The target is a membrane protein from Actinokineospora.

Target sequence: MMNLLVPTKPTSPPTAASRTGWGLGGAFFLAFGVFEMVEHGGTTWATGLIGALAPDIPLLFGFWGKGLAKSQLSPKVVPFYNATHHWLPPVLVIAWFSLMTETNDEAAPGFTLGVMWLAHIMVDRAFGYGPRNRAGFQRWQGDPA

Starting minibinder sequence: DDPDSPVGRERRRLRRQIDELFRQMHITVLAAALAMIYFMESAEENGDSDEVAALNVAETPRTATPIPIEKYRRIRELRAEIAAL

Predicted starting complex, target first:
């Protein structure tokens, strides 16, 4: 649990190959999510936009307060940011709406939310962003002085 | 008009086929998500990200589109049949 929300162990800096892999995966899921939004319209438009944009809501509060270093997210926001940027919740959403619904009208809005959410996370990883450490920096940065 | 008429029953039958095609697409996307996350997360945890990223590129679907063209074509055909009822 603690490693999912507020990881303390540093990671290696992201490589170009790793960022490319996340970027290709992100592009794949983004393209499918947009297809669903266009194909189904209506409620699925709204859920697609929510999936794409809502994970960054914690960032609206993330530069709140004084004394933050460059590129530092407020430590108060870190658990919320990390929770919305973990892959497990969107995968559970995708799985539920792929497996537990009976009609496509029931499935498409929730499925699309999950797919666009996952795409958001993968695109973030392609740009070198990932879960933040306890101090609010990227895990590969450590606690810079 | 009547959902229990012959036309209403045929509309439901065609709609169920469309629902099944979308479900098949959704399950394929779920499987791709699980596979990609497994490979990418394993590489980052073990520090072998270049090798795993190369494997993920190789495992990326070989088609140029994330949408199964044949399933989508069939969905369009089924929608046309429904519109003709």

Every structure here is computed, and every effect comes from comparing predicted interfaces rather than from measurement.

## Mutant 1

Phe22, in the binder's first helix, rests against the target's Phe35, Glu39, His40 and Asn104, while Asn46 has no steady partner. Does Phe22Tyr/Asn46Leu bring a predicted gain, a loss or no change?

A loss, so the starting sequence remains the working design. Tyr22 hydrogen-bonds to the target's Glu39 but leaves Phe35, and Leu46 touches nothing. The binder's Arg23, His26 and Leu30 also give up contacts, which may outweigh the new bond.

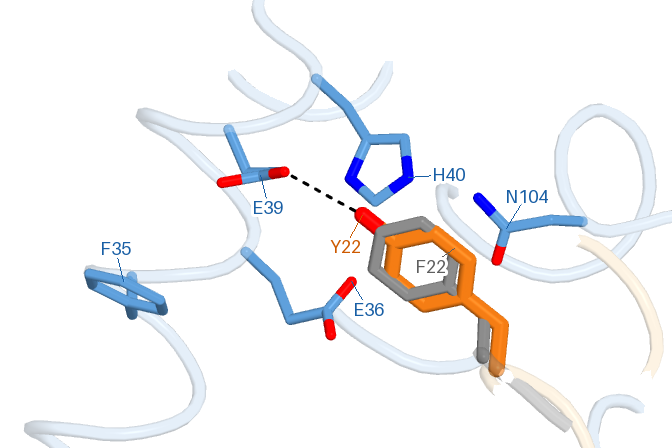
Phe22Tyr beside the target's Phe35, Glu39, His40 and Asn104, with the old side chain gray, the new one orange and target residues blue. Here and below, any dashes link polar atoms that lie close in one sampled model; the text follows the consensus of the predictions, so the two can differ.

## Mutant 2

The binder's Met40 lies against the target's Ser18, Gly21 and Trp22; Thr65, in the second helix, makes no lasting contact. Is Met40Gln/Thr65Ile harmful or helpful?

Helpful, the prediction says, and this becomes the working design. Gln40 keeps Met40's neighbors and hydrogen-bonds to the backbone of the target's Ser18, while Ile65 reaches the target's Phe28. Either the bond or the added hydrophobic contact could be responsible.

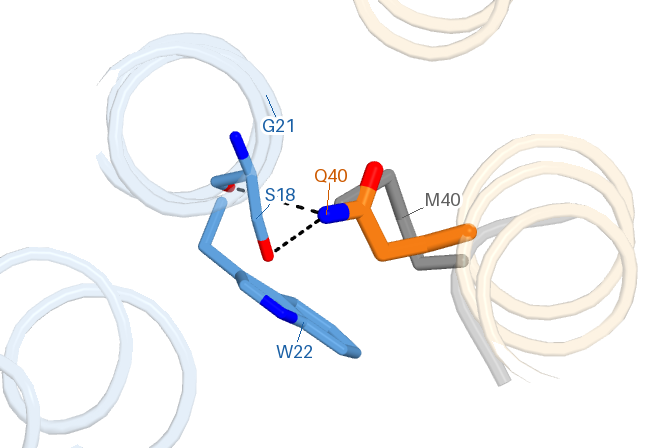
Met40Gln with the target's Ser18, Gly21 and Trp22.

## Mutant 3

The binder's Asp19 touches the target's Thr103 and hydrogen-bonds to the Asn104 backbone. Leu34 and Ala58 only graze the target's Val91 and Leu24, respectively. How would Asp19His/Leu34Phe/Ala58Glu alter predicted engagement?

It weakens engagement greatly and is dropped. His19 lies against the target's Glu102 and Thr103 without the backbone bond, Phe34 meets the target's Trp87, and Glu58 finds no partner. All the new side chains are larger, so crowding is one possible cause.

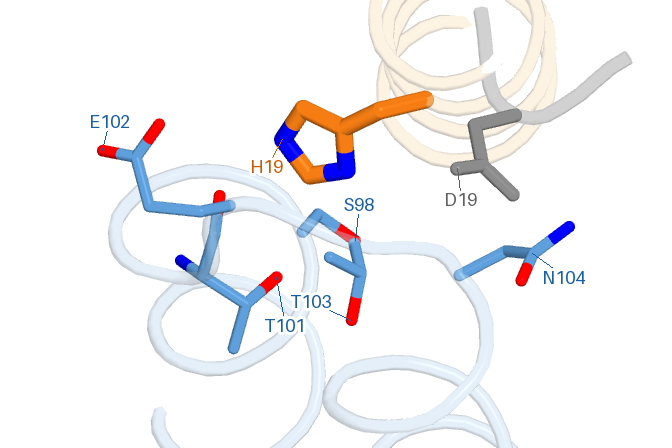
Asp19His near the target's Glu102, Thr103 and Asn104.

## Mutant 4

The binder's Asp19 and Gln40 bond to the target's backbone at Asn104 and Ser18, respectively. Would you say Asp19Tyr/Gln40His hurts or helps predicted binding?

It hurts badly, and both changes are discarded. Tyr19 bonds to the target's Thr101 instead, and His40 stays beside the target's Gly21 and Trp22 without bonding to Ser18. Rigid rings may fit these sites poorly, even when they find new partners.

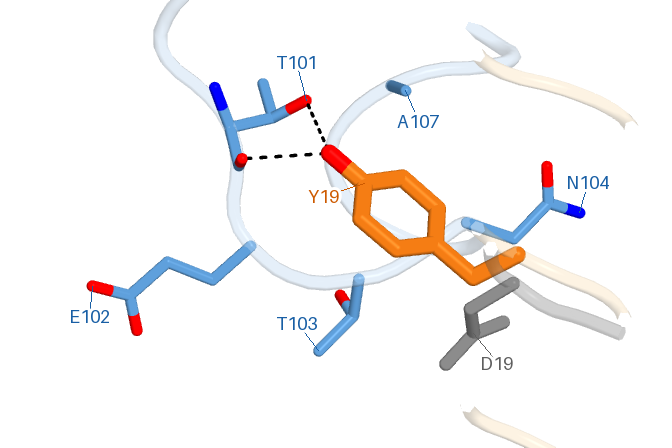
Asp19Tyr alongside the target's Thr101, Glu102, Thr103 and Asn104.

## Mutant 5

In the first helix, Arg23 hydrogen-bonds to the target's backbone at Ser98, Leu99 and Thr101, and Glu44 to the target's Ser18 and Trp22. If the binder carried Arg23Tyr/Glu44Phe, would predicted binding get stronger?

No, it would weaken, so neither change stays. Tyr23 merely brushes the target's Ser98 and Leu99, and Phe44 turns to the target's Thr11 and Pro131. Arginine can donate hydrogen bonds to several backbone carbonyls at once, which a ring probably cannot make up for.

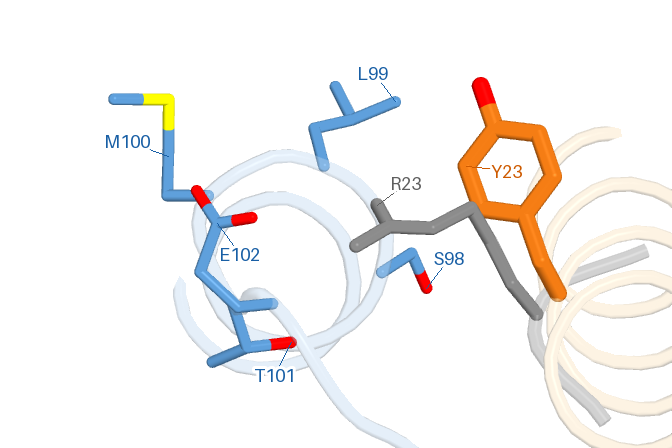
Arg23Tyr facing the target's Ser98, Leu99 and Thr101.

## Mutant 6

The binder's Val29 nestles among the target's Phe29, Phe32 and Phe111. Glu44 bonds to the target's Ser18 and Trp22, and Glu51 skims its Ala17. Should we predict a gain, a loss or no change from Val29Ile/Glu44Asp/Glu51Ala?

Essentially no change, and the working design stands. Ile29 adds the target's Phe28, Asp44 preserves the hydrogen bonds, and Ala51 loses a marginal contact. The first two changes conserve side-chain chemistry, which likely explains the tolerance.

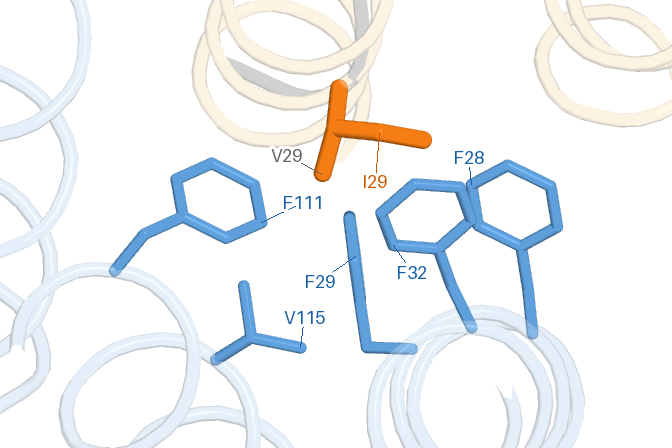
Val29Ile among the target's Phe28, Phe29, Phe32 and Phe111.

## Mutant 7

Along the first helix, Asp19 bonds to the target's Asn104, Phe22 contacts its Glu39, His40 and Asn104, and Val29 sits in its phenylalanine cluster. Is Asp19Thr/Phe22Leu/Val29Met harmful or helpful?

Very harmful, by prediction, and it is set aside. Thr19 loses its bond, Leu22 retains only the target's Asn104, and Met29 trades the target's Phe29 for Phe28. The binder's His26 also loses its bond to the target's Glu36, suggesting that this whole stretch sits less snugly.

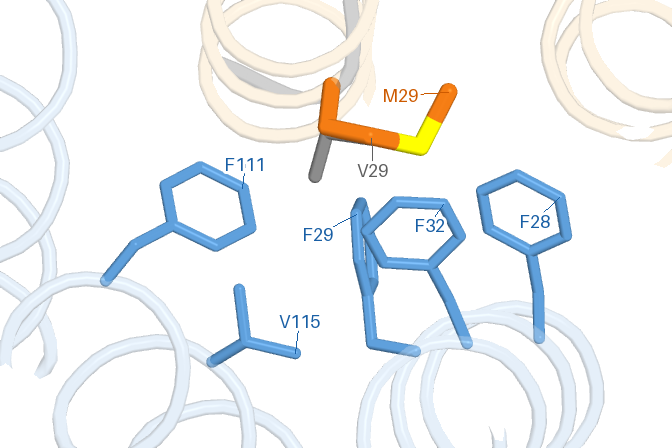
Val29Met with the target's Phe28, Phe29, Phe32 and Phe111.

## Mutant 8

The binder's Phe22 leans on the target's Glu39, His40 and Asn104, while Glu59 in the second helix has no steady contact. What would Phe22Trp/Glu59Gly do to modelled engagement?

It strengthens engagement, and both changes enter the working design. Trp22 keeps those partners and also reaches the target's Phe35; Gly59 touches nothing. The broader ring is the likelier cause, though an indirect effect of glycine cannot be excluded.

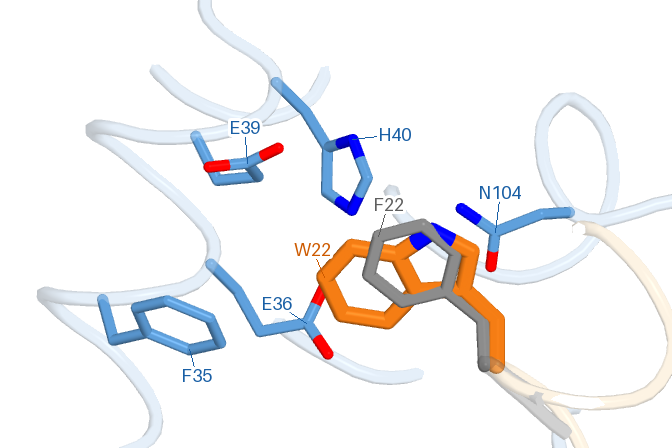
Phe22Trp against the target's Phe35, Glu39, His40 and Asn104.

## Mutant 9

The binder's Trp22 now spans the target from Phe35 to Asn104, Val29 occupies the phenylalanine cluster, and Asp50 bonds to the target's Thr15. Does Trp22Gln/Val29Trp/Asp50Ile hurt or help predicted binding?

It hurts severely and is not kept. Gln22 holds only the target's Asn104, and Ile50 loses contact. Trp29 adds the target's Phe28, but the binder's Met36 loses its contacts with the target's Phe28 and Phe29. Plausibly position 22 now has too little surface and position 29 too much bulk.

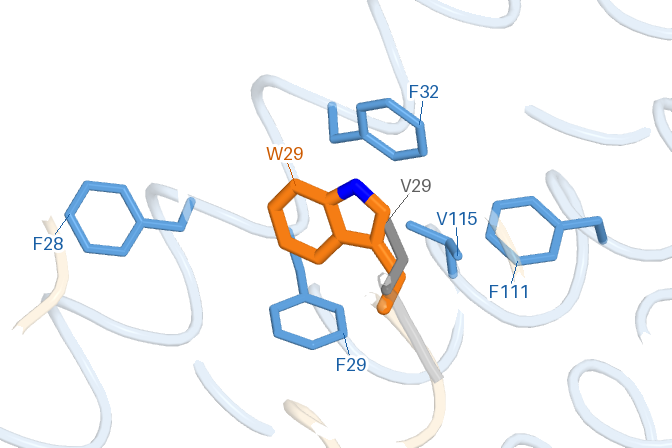
Val29Trp amid the target's Phe28, Phe29, Phe32 and Phe111.

## Mutant 10

The binder's Asp4, in a loop, and Leu55, in the second helix, have no steady partners; Pro68 just grazes the target's Phe32. With Asp4Gly/Leu55Ala/Pro68Leu, would predicted binding get stronger?

Yes, it would, and this is the new working design. Leu68 settles against the target's Phe28 and Phe32, while Gly4 and Ala55 remain out of contact. A longer hydrophobic side chain covering those rings is the natural explanation, although it is not tested alone.

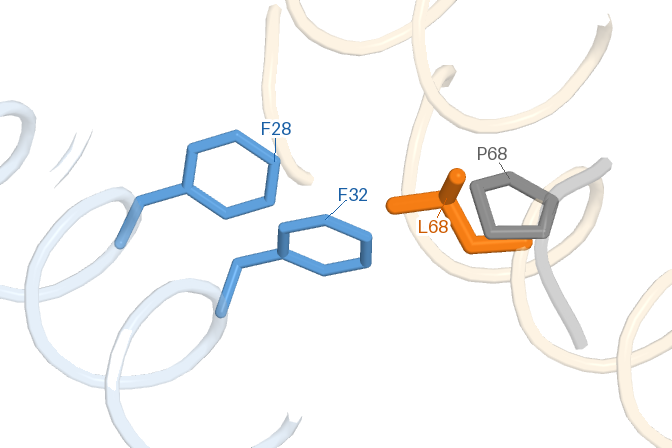
Pro68Leu next to the target's Phe28 and Phe32.

## Mutant 11

The binder's Arg23 bonds to the target's backbone at Ser98 and Leu99. Glu41 hydrogen-bonds to the target's Trp87 and forms a salt bridge with its Arg125. Is a gain, a loss or no change expected from Arg23Trp/Glu41Phe?

A loss, so we keep the working design. Trp23 retains only the bond to the target's Ser98, and Phe41 lies against the target's Trp22 and Trp87 with no polar links. Again, aromatic contact seems a poor exchange for well-placed charged groups.

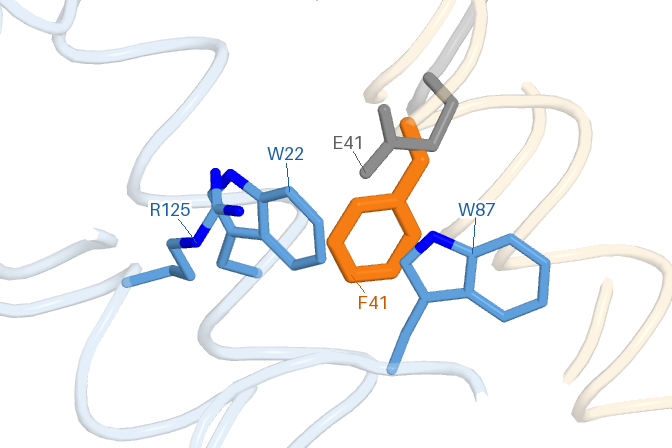
Glu41Phe with the target's Trp22, Trp87 and Arg125.

## Mutant 12

The binder's Gln40 bonds to the backbone of the target's Ser18, and Arg79, in the second helix, pairs with the target's Glu39. Is Gln40Met/Arg79Glu harmful or helpful?

Neither, according to the prediction, and it is not adopted. Met40 keeps the same neighbors without the bond, and Glu79 puts a negative charge near the target's Glu39. The contacts would suggest a penalty and do not explain its absence. The result does hint that Ile65 mattered in mutant 2.

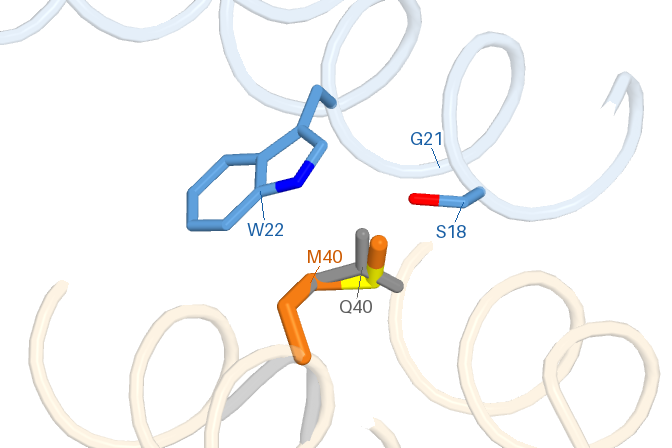
Gln40Met beside the target's Ser18, Gly21 and Trp22.

## Mutant 13

Ile37, in the first helix, rests on the target's Trp87, and Ala64, in the second, lightly touches its Phe28. How would Ile37Met/Ala64Val affect predicted engagement?

It weakens engagement and is left behind. Met37 extends to the target's Trp22 and Met122, and Val64 meets Phe28 more fully. However, the binder's Met36 loses the target's Phe28 and Met122, and Gln40 loses its backbone bond. The larger side chains may simply displace their neighbors.

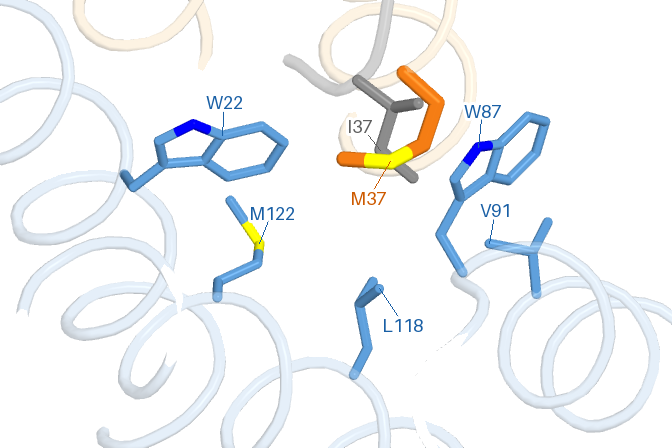
Ile37Met near the target's Trp22, Trp87 and Met122.

## Mutant 14

The binder's Asp19 bonds to the target's Asn104, Ala32 skims its Phe28 and Phe29, and Glu41 holds its Trp87 and Arg125. Would Asp19Asn/Ala32Leu/Glu41Ala hurt or help modelled binding?

It hurts, and the working design stays. Asn19 preserves the old contacts and Leu32 presses against both rings, but Ala41 loses touch with the target. Removing the glutamate is the leading suspect, consistent with mutant 11, though Leu32 may also crowd the binder's Met36 off the target's Phe28.

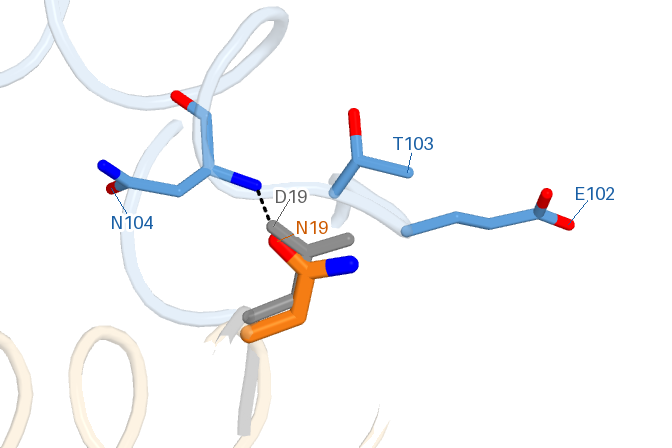
Asp19Asn by the target's Glu102, Thr103 and Asn104.

## Mutant 15

In the second helix, Asp50 bonds to the target's Thr15 and touches its Ala17 and Ser18, while Ala64 brushes its Phe28. If the binder carried Asp50His/Ala64Ile, would predicted binding get stronger?

No, it would stay about the same, so neither change is retained. His50 keeps the target's Ala17 and Ser18 but drops the bond, and Ile64 leans on Phe28. Either these effects are small or they cancel.

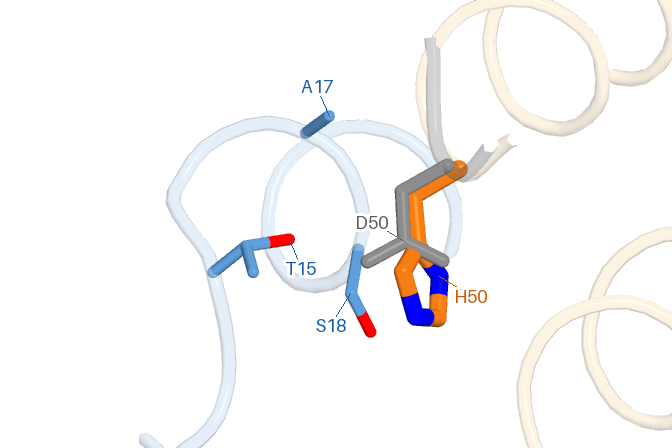
Asp50His with the target's Thr15, Ala17 and Ser18.

## Mutant 16

The binder's Met36 lies across the target's Gly25, Phe28, Phe29 and Met122, and Pro61 also contacts that Phe28. Does Met36Ile/Pro61Val give a predicted gain, a loss or no change?

No real change, and the working design remains. Ile36 keeps every partner except the target's Phe28, which Val61 still covers. These sites seem to accept more than one hydrophobic shape.

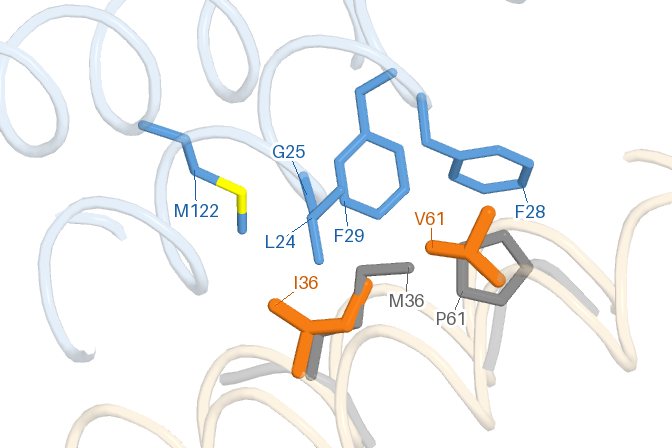
Met36Ile and Pro61Val around the target's Gly25, Phe28, Phe29 and Met122.

## Mutant 17

The binder's Trp22 covers the target's Phe35, Glu36, Glu39, His40 and Asn104, and Met36 sits over the target's Gly25 and nearby hydrophobic residues. Is Trp22Tyr/Met36Ile harmful or helpful?

Neither, as modelled, so it is not carried forward. Tyr22 gives up the target's Phe35 and Glu36 but bonds to Glu39, and Ile36 behaves as before. Tyrosine is evidently tolerable here, so the loss in mutant 1 may reflect Asn46Leu or the earlier background.

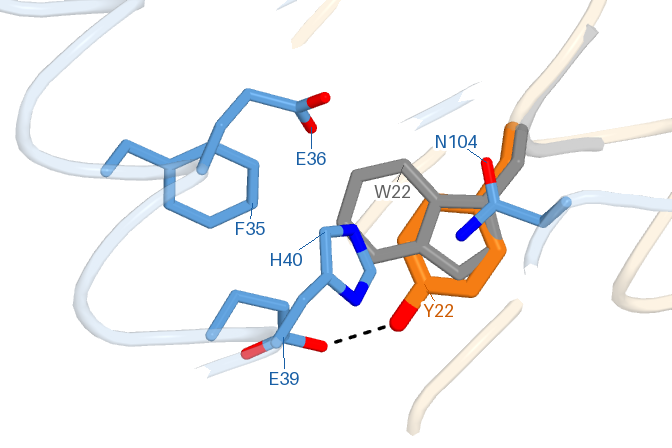
Trp22Tyr facing the target's Phe35, Glu36, Glu39, His40 and Asn104.

## Mutant 18

The binder's Val29 sits among the target's phenylalanines, Ala58 grazes its Leu24, and Tyr72 rests on its Phe35 while bonding to its Glu39. How would Val29Phe/Ala58Phe/Tyr72Glu change predicted engagement?

It weakens engagement sharply and is rejected. Phe29 adds the target's Phe28 and Phe58 meets its Leu24, but Glu72 loses the bond and scarcely reaches Phe35. Bulk at position 29 again accompanies a large loss, and an acid near the target's Glu39 may contribute, though Glu79 was tolerated.

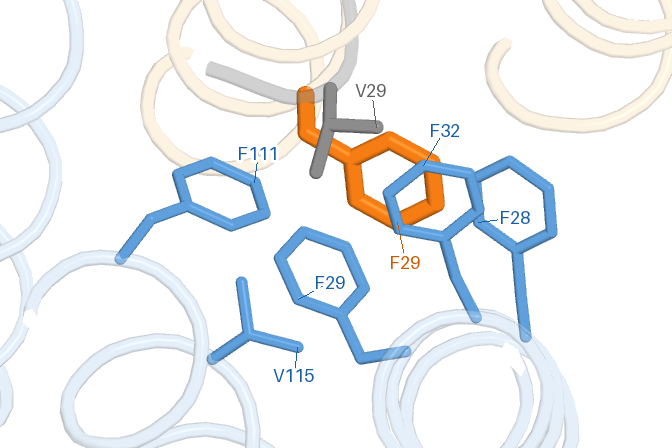
Val29Phe among the target's Phe28, Phe29, Phe32 and Phe111.

## Mutant 19

The binder's Asp19 bonds to the target's Asn104, Ala64 skims its Phe28, and Tyr72 engages its Phe35 and Glu39. Does Asp19Ala/Ala64Val/Tyr72Arg hurt or help predicted binding?

Neither, and the working design holds. Ala19 and Arg72 both lose their hydrogen bonds, although Arg72 still lies along the target's Phe35 and Val64 contacts its Phe28. Those bonds therefore look dispensable, and the earlier losses involving position 19 may reflect side-chain shape or the accompanying changes.

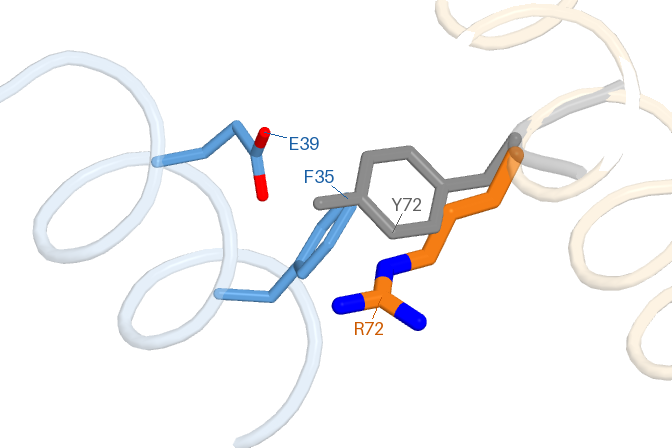
Tyr72Arg beside the target's Phe35 and Glu39.

## What the target wants

The best design is mutant 10, which carries Asp4Gly/Phe22Trp/Met40Gln/Leu55Ala/Glu59Gly/Thr65Ile/Pro68Leu. It is predicted to bind far better than the starting design, through a confidently modelled interface.

Final sequence: DDPGSPVGRERRRLRRQIDELWRQMHITVLAAALAMIYFQESAEENGDSDEVAAANVAGTPRTAIPILIEKYRRIRELRAEIAAL

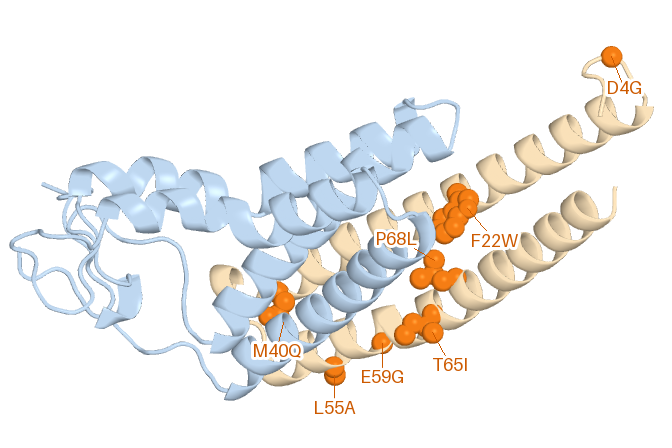
The final complex, with the target pale blue, the binder pale orange and side chains that differ from the start as orange spheres.

The predictions favor a hydrophobic center with polar partners on either side. The target's Phe28, Phe29, Phe32 and Phe111 are best met by aliphatic binder residues: valine or isoleucine at 29, methionine or isoleucine at 36, isoleucine at 65 and leucine at 68. Binder position 22 favors a large aromatic ring, tryptophan or tyrosine, near the target's Glu39 and His40.

Among the binder's polar residues, the predictions favor keeping Arg23 against the target's backbone at Ser98 and Leu99, and Glu41 against its Trp87 and Arg125. The binder's His26, bonded to the target's Glu36, is never varied. Position 40 accepts glutamine or methionine, and the polar links from positions 19, 50, 72 and 79 appear negotiable.

Since every mutant combines changes, the warnings are inferences. The predictions disfavor methionine or aromatics at binder position 29, rings at 19 and 23, non-aromatic residues at 22 and removal of the acid at 41. Added bulk seems most useful where it covers the target's aromatic surface without displacing a neighbor.